Side-chain replacements in an antibody Fv against an Aeromonas DUF4376 protein

The target is a DUF4376 domain-containing protein from Aeromonas: MSIDWSKMRTPADLATEQAMADYEAWKVERQARVDALVVEVDGMTFDGNEISTRRMADMIAGADDLADTTEWTLADNGVSVVTIRQLKAALRLATEARTAIWNDGRPAKSFQS

The starting Fv, with its heavy (HC) and light (LC) chains each numbered sequentially: VH: QVQLQESGPGLVKPSETLSLTCTVSGFSLIAYGHHWVRQAPGKGLEWLGVILGSTDTDYNTPFTSRLTISVDTSKNQFSLKLSSVTAADTAVYYCARPDEKGDMHWGQGTLVTVSS VL: EIVLTQSPDFQSVTPKEKVTITCRASQSVHKQLHWYQQKPDQSPKLLIKHASKLASGIPSRFSGSGSGTDFTLTINSLEAEDAATYYCQQVFGSPYTFGQGTKLEIK

Predicted starting complex, target first:
Amino acid sequence: MSIDWSKMRTPADLATEQAMADYEAWKVERQARVDALVVEVDGMTFDGNEISTRRMADMIAGADDLADTTEWTLADNGVSVVTIRQLKAALRLATEARTAIWNDGRPAKSFQS
Amino acid sequence: QVQLQESGPGLVKPSETLSLTCTVSGFSLIAYGHHWVRQAPGKGLEWLGVILGSTDTDYNTPFTSRLTISVDTSKNQFSLKLSSVTAADTAVYYCARPDEKGDMHWGQGTLVTVSS
Amino acid sequence: EIVLTQSPDFQSVTPKEKVTITCRASQSVHKQLHWYQQKPDQSPKLLIKHASKLASGIPSRFSGSGSGTDFTLTINSLEAEDAATYYCQQVFGSPYTFGQGTKLEIK
């Protein structure tokens, strides 16, 4: 009975599996940080998660003037009157923070090589 | 706890550039605005400007041609440069930023005197 | 630029009395007005944010009210340690201007 070496897990196979597991753990941890992200503008704490920033972008796109105001639900679930300028500031802060979160400790995709 | 400390030369000659650094400890610069405010001796508070995150700045109108606010995230520092100074720029300079609750925290302030 | 005018410039007051300081904005700032306390040789300290919200660690004898152009800081039973200069600041529009200050002294 001959051994079928094609079914044997090599050291390279095990390293690939570990790299994939490391990448998935990193994604989960970073997504949790993004989901909990907050940003502060002018004494107001805004949710900085992806849903909130999409709503900011939509409101900004529909506005005529930076001085226009709207009611906005802040991170503490309180409603405040905010300007479009403040929403733009919050969106910019959140976008920069999310990019920093996703760039922090990013594993190499060595399992593809 | 957010803590801030201003540093830089206390004496600057007229026409030169005033340069200050604020070191932030215990908290990241990202997701927050970082402000410079000054107070001439015996006078009130004057807002100079803010940097939002690492690149987006907004300056008080008289300073738009002379003021630069910048960030070094690797050192957790933000800085002020004010060019072409005169005696009118003599003041205590404060750095300030909010915490995650939106409460502002201030450095202790540093006196900068502009004199020959 | 939005100008903030405080009143009075100076007030000498007796402990345990109620103190009222006003701030008037040259145009509406909605509720985007903060109050600061500054003691001699110290940094400013946030008391009230957004016209009426008490900052963390600030005693409940401090309160703020108002919206639009007219704002009030109230100290409901003055303590000796409340001797300071008080500033309003608007954060509705850049530049984020301060009022000229109100100095409180204790008799």
């Amino acid at each position: 009975m001959s051994i079928d070496w094609s079914k044997m897990r090599t050291p390279a196979d095990l390293a690939t599996e570990q790299a994939m597991a490391d990448y998935e753990a990193w994604k989960v941890e970073r997504q949790a940080r993004v989901d909990a992200l907050v940003v502060e503008v002018d004494g107001m704490t805004f949710d900085g998660n992806e849903i909130s920033t999409r709503r900011m972008a939509d409101m900004i796109a529909g506005a005529d003037d930076l001085a226009d105001t709207t009611e906005w639900t802040l991170a503490d679930n309180g409603v405040s009157v905010v300007t479009i300028r403040q929403l733009k500031a919050a969106l910019r802060l959140a976008t920069e923070a999310r990019t920093a979160i996703w760039n922090d400790g990013r594993p190499a995709k060595s399992f593809q090589s | 706890q957010v803590q801030l400390q201003e540093s830089g030369p206390g004496l600057v000659k007229p026409s030169e550039t005033l340069s200050l650094t604020c070191t932030v400890s215990g908290f990241s610069l990202i997701a927050y605005g970082h402000h410079w405010v000054r107070q001439a001796p015996g006078k009130g508070l004057e807002w100079l400007g803010v940097i939002l995150g690492s690149t987006d700045t907004d300056y008080n109108t008289p300073f738009t041609s002379r003021l630069t606010i910048s960030v070094d995230t690797s050192k957790n520092q933000f800085s002020l440069k004010l060019s072409s100074v005169t005696a009118a720029d003599t003041a205590v300079y404060y750095c300030a930023r909010p915490d995650e609750k939106g409460d502002m925290h201030w450095g202790q302030g540093t006196l900068v005197t502009v004199s020959s | 630029e939005i100008v903030l005018t405080q009143s009075p410039d100076f007030q000498s007051v007796t402990p345990k009395e109620k103190v009222t300081i006003t701030c008037r904005a040259s145009q509406s700032v909605h509720k985007q007005l903060h109050w600061y306390q500054q003691k001699p040789d110290q940094s400013p300290k946030l008391l009230i944010k957004h016209a009426s919200k008490l900052a963390s660690g600030i005693p409940s004898r401090f309160s703020g009210s108002g919206s639009g152009t007219d704002f009030t800081l109230t100290i409901n039973s003055l303590e000796a340690e409340d001797a300071a200069t008080y500033y309003c600041q608007q954060v509705f529009g850049s530049p984020y201007t301060f009022g000229q200050g109100t100095k409180l002294e204790i008799k």

The structures here are computed rather than measured, so every effect on binding is a prediction too.

1. HC Y32→P with HC P98→R is a large predicted loss for binding. In the starting design, both original residues rest against the target's E40, while the variant cannot be placed reliably on the target. Adding a proline to one loop and removing one from another may reshape both, though either replacement could be responsible.

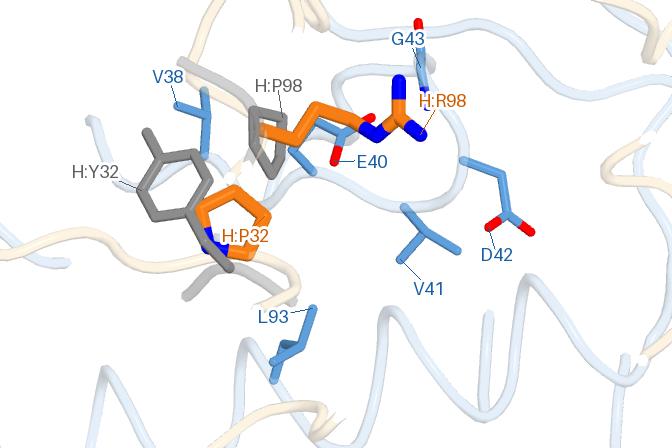
HC Y32→P and HC P98→R laid onto the earlier pose near target E40, V41 and D42, with old side chains gray, new ones orange and target residues blue. The close-ups each come from a single predicted structure, whose polar contacts are dashed; the text follows the consensus of the predictions, so the two can differ.

2. If HC A31→R is applied to the starting design, binding is expected to go down. The alanine touches target V39, and its backbone hydrogen-bonds to the backbone of target E40. With no dependable model of the variant complex, the contacts do not explain the drop.

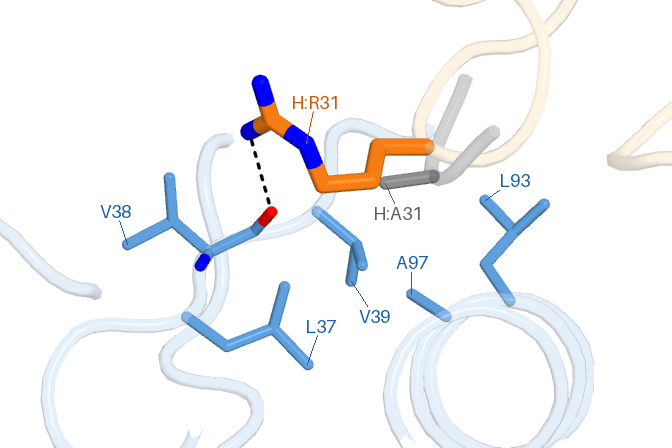
HC A31→R beside target L37, V38, V39 and A97.

3. The variant with HC A31→L and HC G33→Y shows much poorer predicted binding. Both positions lie in the first HC loop, where the alanine meets target V39 and the glycine just grazes E40. No clear binding arrangement emerges. An aromatic ring may not fit where there was no side chain, but its effect cannot be separated from the leucine's.

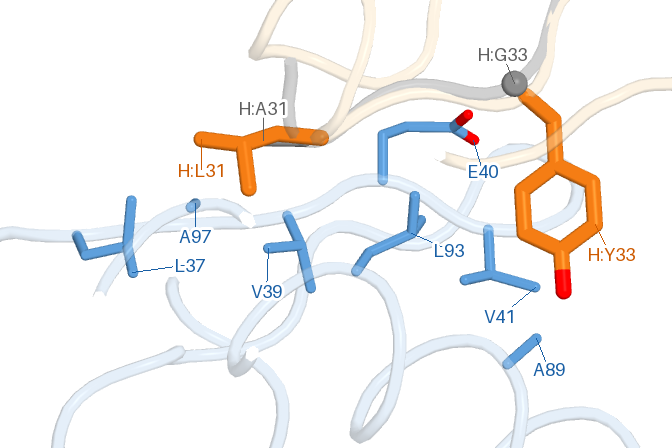
HC A31→L and HC G33→Y overlaid on the earlier pose, near target V39, E40 and V41.

4. All told, the variant with LC Q32→L and LC H34→N is predicted to bind the target more weakly. The glutamine hydrogen-bonds to target Q86 and the backbone of V81. Leucine's side chain can form neither bond and only brushes those residues and M44. The asparagine, meanwhile, gives up the histidine's faint contact with target D42 and G43. The missing hydrogen bonds are a plausible cause.

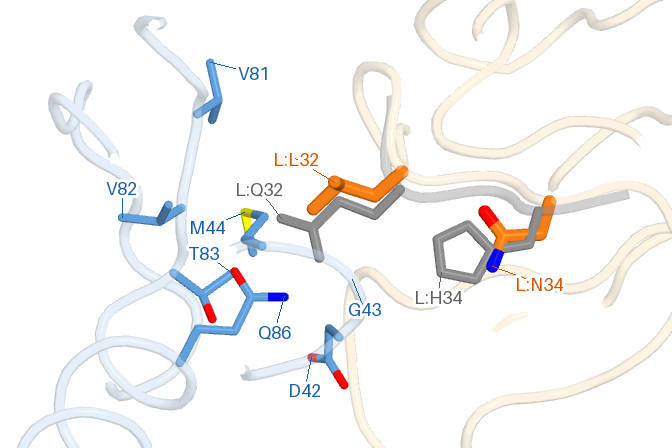
LC Q32→L and LC H34→N with target D42, G43, M44, V81 and Q86.

5. For HC I30→S with LC H30→N, the computed verdict on binding is strongly unfavorable. The isoleucine sits against target A97 and the histidine against target V81. Smaller polar side chains would probably cover these nonpolar spots less well, although the variant's placement is too uncertain to confirm it.

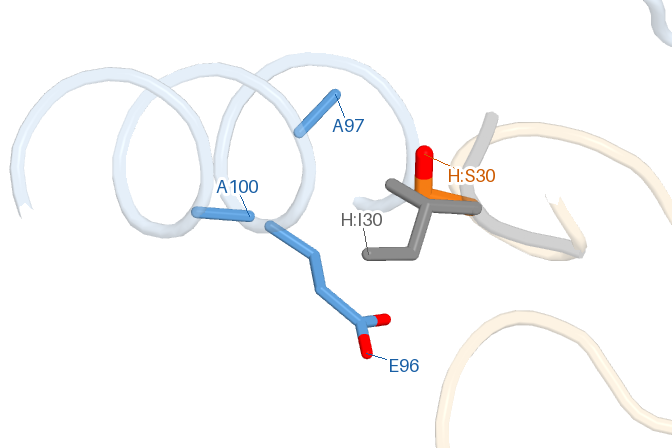
HC I30→S superimposed on the earlier pose, facing target E96, A97 and A100.

6. Pairing HC S54→R with LC H30→N is a large loss for modeled binding. The serine holds target E96 through both side-chain and backbone hydrogen bonds. Arginine might seem a natural partner for glutamate, but it may be too long to keep that close geometry. The histidine against target V81 is also gone, and the model settles on no convincing complex.

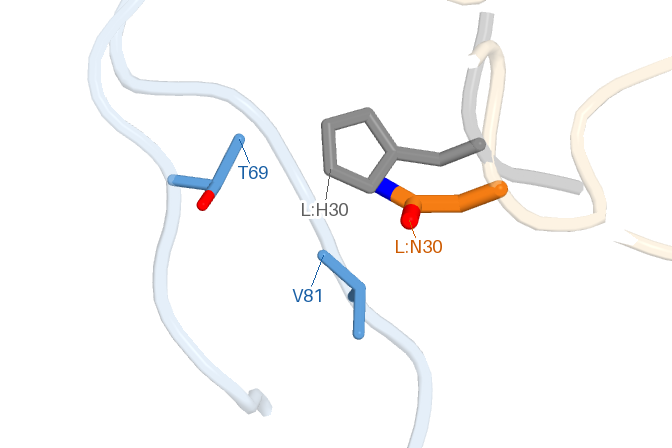
LC H30→N next to target T69 and V81.

7. If HC S54→R and LC Q32→N are applied together, predicted binding falls sharply. Both replace hydrogen-bonding residues, one paired with target E96 and the other with target V81 and Q86. Asparagine keeps glutamine's amide but is a carbon shorter, so it may not reach. Without a trustworthy structure, that remains an inference.

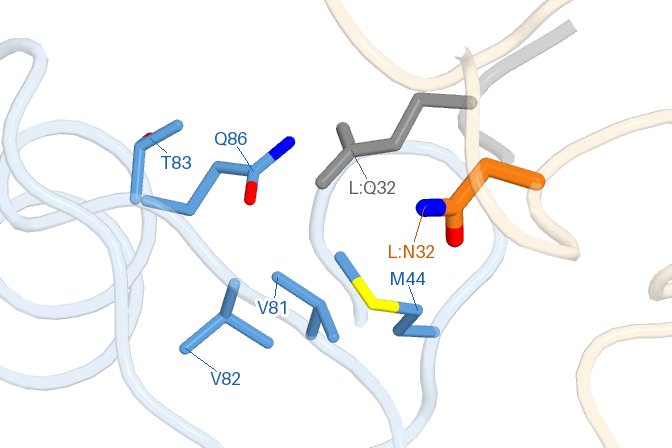
LC Q32→N among target M44, V81, T83 and Q86.

8. The variant with HC G33→K and HC G102→E shows far poorer computed binding. Both glycines skim target E40, and HC G102 also approaches target G43 and T45. Long charged side chains could crowd these spots or strain loops that rely on glycine's flexibility. Where the new residues would sit is unresolved.

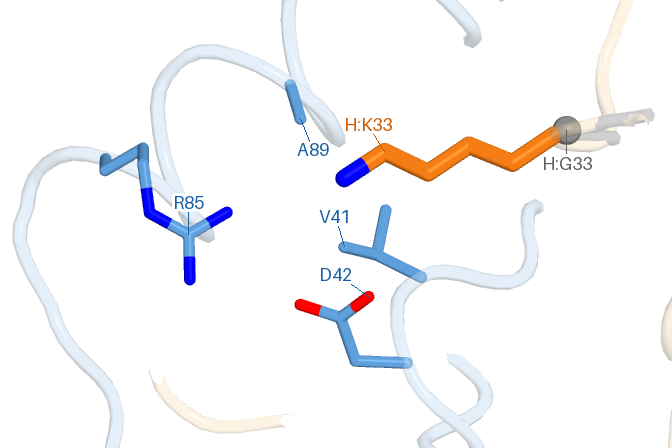
HC G33→K laid onto the earlier pose, near target V41, D42, R85 and A89.

9. Overall, the variant with HC L52→G and LC G93→E is expected to bind much more weakly. The leucine lies against A89 and L93 on a target helix, a hydrophobic patch that glycine has no side chain to cover. LC G93 lightly touches target R85, but placing an opposite charge there does not yield a credible complex in this pairing.

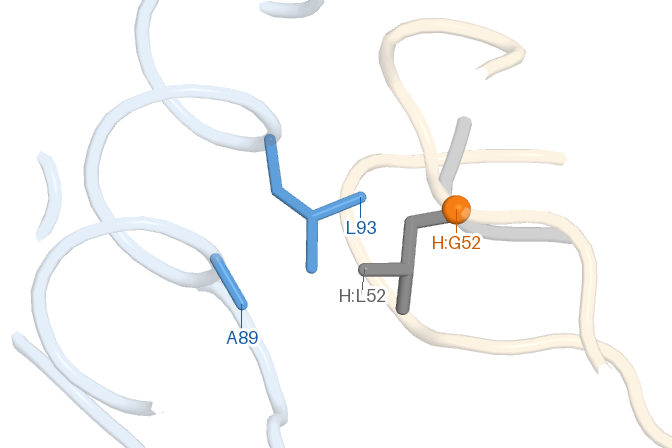
HC L52→G overlaid on the earlier pose, opposite target A89 and L93.

10. For HC G33→R with LC F92→Y, the predicted verdict is strongly unfavorable. The phenylalanine leans on target T69 and T83, and its backbone hydrogen-bonds to R85. Tyrosine adds only a hydroxyl, whereas arginine adds a whole side chain near target E40. That makes arginine the likelier culprit, though neither is tested alone and the variant's contacts are uncertain.

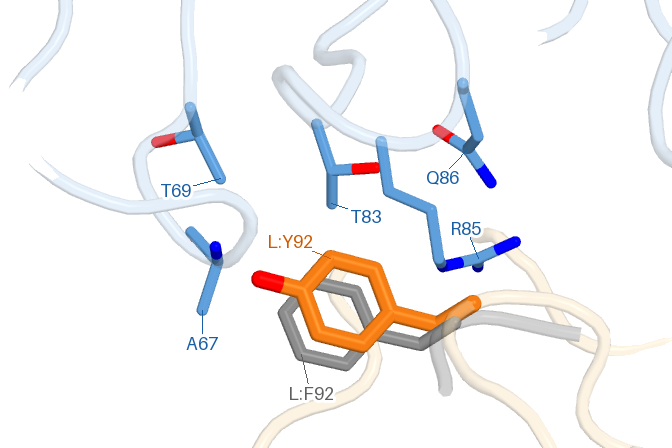
LC F92→Y superimposed on the earlier pose, with target T69, T83 and R85.

11. LC K53→D with LC G93→L is a loss for predicted binding. The lysine has no consistent contact with the target, and the glycine only brushes target R85. Such sparse contacts do not explain the result, and the variant gives no reliable structure to inspect.

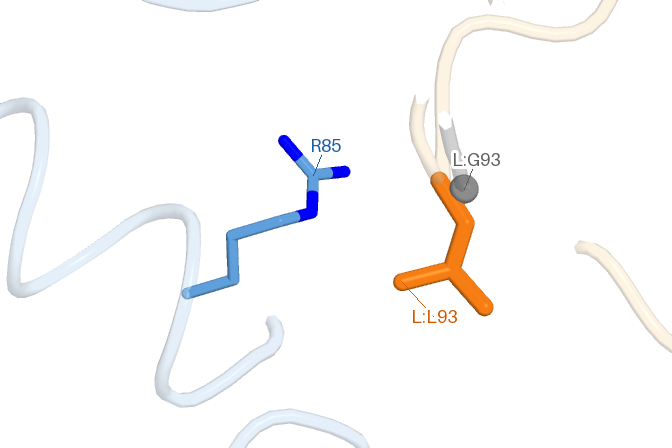
LC G93→L laid onto the earlier pose beside target R85.

12. If HC L52→V and HC G102→S are applied, binding is predicted to drop steeply. Valine is hydrophobic but may be too short to reach target A89 and L93, while serine may crowd the glycine's close approach to target E40, G43 and T45. The modeled complex is too doubtful to test either idea. The starting design is still the best design so far.

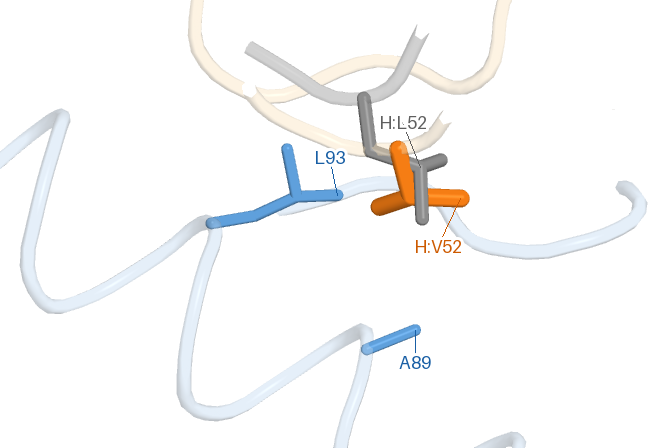
HC L52→V across from target A89 and L93.

13. The variant with HC D58→Y and LC V91→R shows better predicted binding. The arginine keeps the valine's contact with target D42 and adds a salt bridge to E40, though the backbone hydrogen bond to Q86 goes. The tyrosine grazes target R92, whereas the aspartate had no steady partner. Elsewhere, HC L52 leaves target A89, and LC H50 and LC Y96 lose hydrogen bonds to target D42 and R85, respectively. The new charge pair may help offset those losses, but neither replacement can take sole credit. Both carry forward.

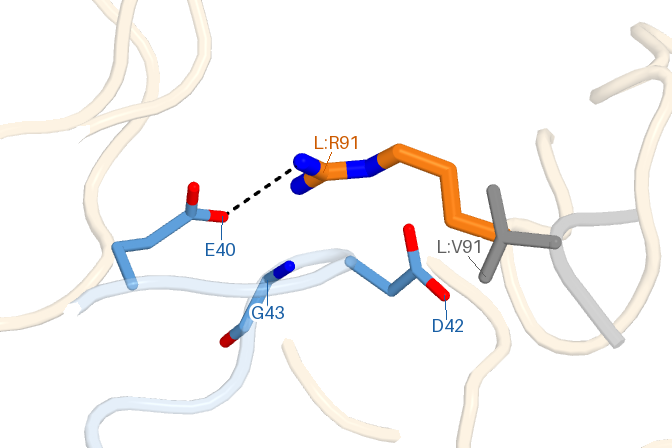
LC V91→R with target E40, D42 and G43.

14. All told, the variant with HC L52→Y and LC R91→N is predicted to bind more strongly than the round 13 design. Where the leucine touched only target L93, tyrosine spans V41, A89 and L93 and hydrogen-bonds to D42. Asparagine gives up the salt bridge to target E40 but hydrogen-bonds to the D42 backbone and, through its own backbone, to Q86. Target R85 gains contact with LC S94 and regains its bond to LC Y96. HC D56 now rests on target R92 without a salt bridge, while HC E100 loses its bond to target T45 and LC H50 leaves target M44. A closer fit around D42 and the helix may outweigh these costs, and this becomes the best design so far.

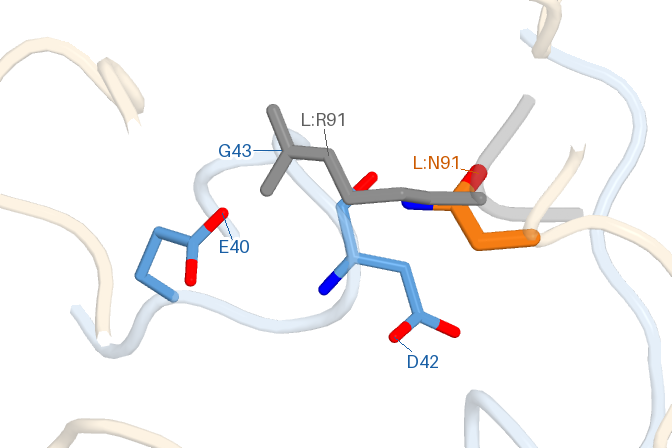
LC R91→N with target E40, D42 and G43.

15. Looking at HC A31→R on the round 14 design, the computed verdict is favorable. Arginine keeps the alanine's contact with target V39 and its backbone bond to E40, then extends to L37 and A97 and hydrogen-bonds to the V38 backbone. LC N91 also gains a backbone bond to target R85. Arginine's long stem and polar tip appear to suit this mix of nonpolar side chains and exposed backbone. The same replacement hurt in round 2, so its value seems to depend on the changes made since. It is kept.

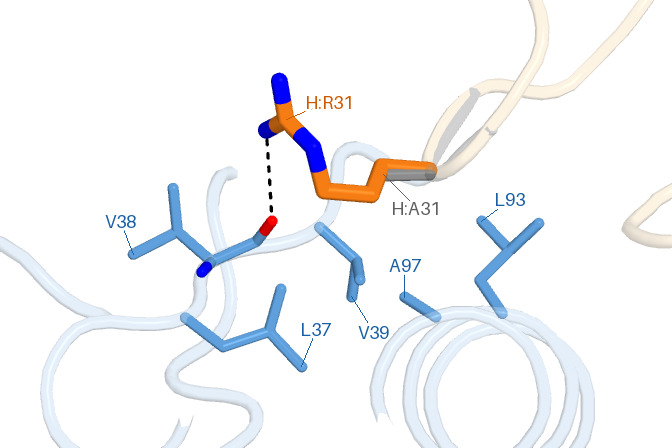
HC A31→R near target L37, V38, V39 and A97.

16. HC Y52→D with LC H30→Y is a large predicted loss against the best design so far. Aspartate removes the ring covering target V41, A89 and L93, and puts a negative charge near target D42, which may repel it. The other replacement alters the residue resting on target V81 and could contribute too. No well-defined complex results, and neither is kept.

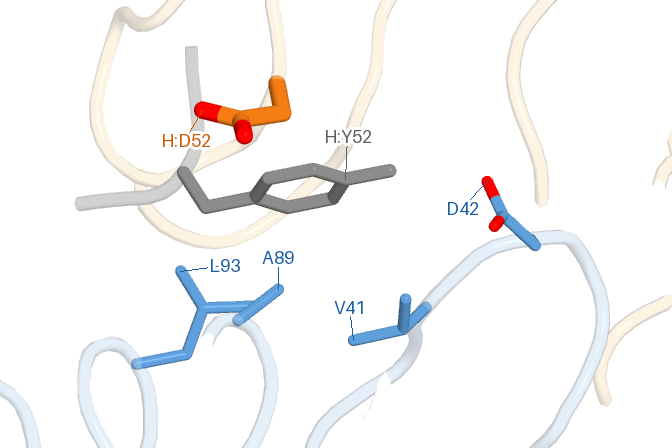
HC Y52→D among target V41, D42, A89 and L93.

The best design overall comes from round 15: VH: QVQLQESGPGLVKPSETLSLTCTVSGFSLIRYGHHWVRQAPGKGLEWLGVIYGSTDTYYNTPFTSRLTISVDTSKNQFSLKLSSVTAADTAVYYCARPDEKGDMHWGQGTLVTVSS VL: EIVLTQSPDFQSVTPKEKVTITCRASQSVHKQLHWYQQKPDQSPKLLIKHASKLASGIPSRFSGSGSGTDFTLTINSLEAEDAATYYCQQNFGSPYTFGQGTKLEIK

It differs from the start by HC A31→R, HC L52→Y, HC D58→Y and LC V91→N. Its predicted binding is far better than the starting design's, and its interface is modeled with moderate confidence.

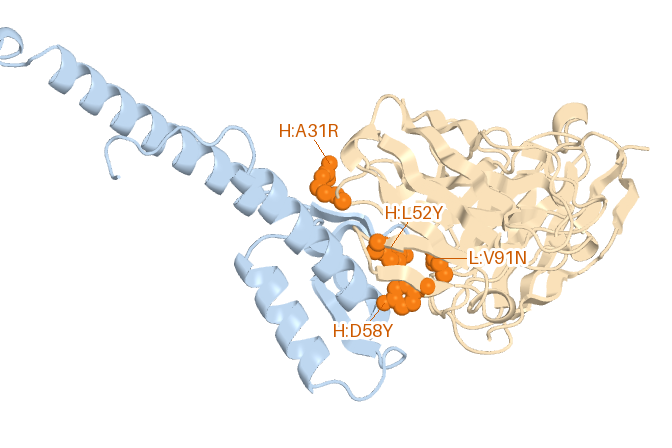
The whole final complex, with the target pale blue, the binder pale orange and the side chains that differ from the start as orange spheres.

Along the target's stretch from L37 to G43, the predictions favor side chains that combine close packing with hydrogen bonds. That means arginine at HC 31, at least alongside the other retained replacements, and asparagine at LC 91, while HC Y32 and HC P98 rest their rings on target E40. Tyrosine at HC 52 links this stretch to the helix, bonding to target D42 while covering V41, A89 and L93.

Along the helix, the favored design has hydrophobic HC I30 on target A97 and small, polar HC S54 at target E96. In the final model, acidic HC D56 forms a salt bridge with target K88, and HC Y58 hydrogen-bonds to that lysine while leaning on target R85. Nearby, the rings of LC H30 and LC F92 cover target V81, T69 and T83. The amide of LC Q32 reaches target V81 and Q86, and LC Y96 bonds to target D42 and R85.

The predictions argue against shrinking HC 52, replacing the hydrogen-bonding HC S54 or LC Q32, moving prolines into or out of the loops at HC 32 and HC 98, and adding side chains at HC G33, HC G102 or LC G93. Variants that change HC I30 or LC H30 also fare poorly. These warnings all come from paired replacements, so they mark positions to treat with care without proving any single one at fault.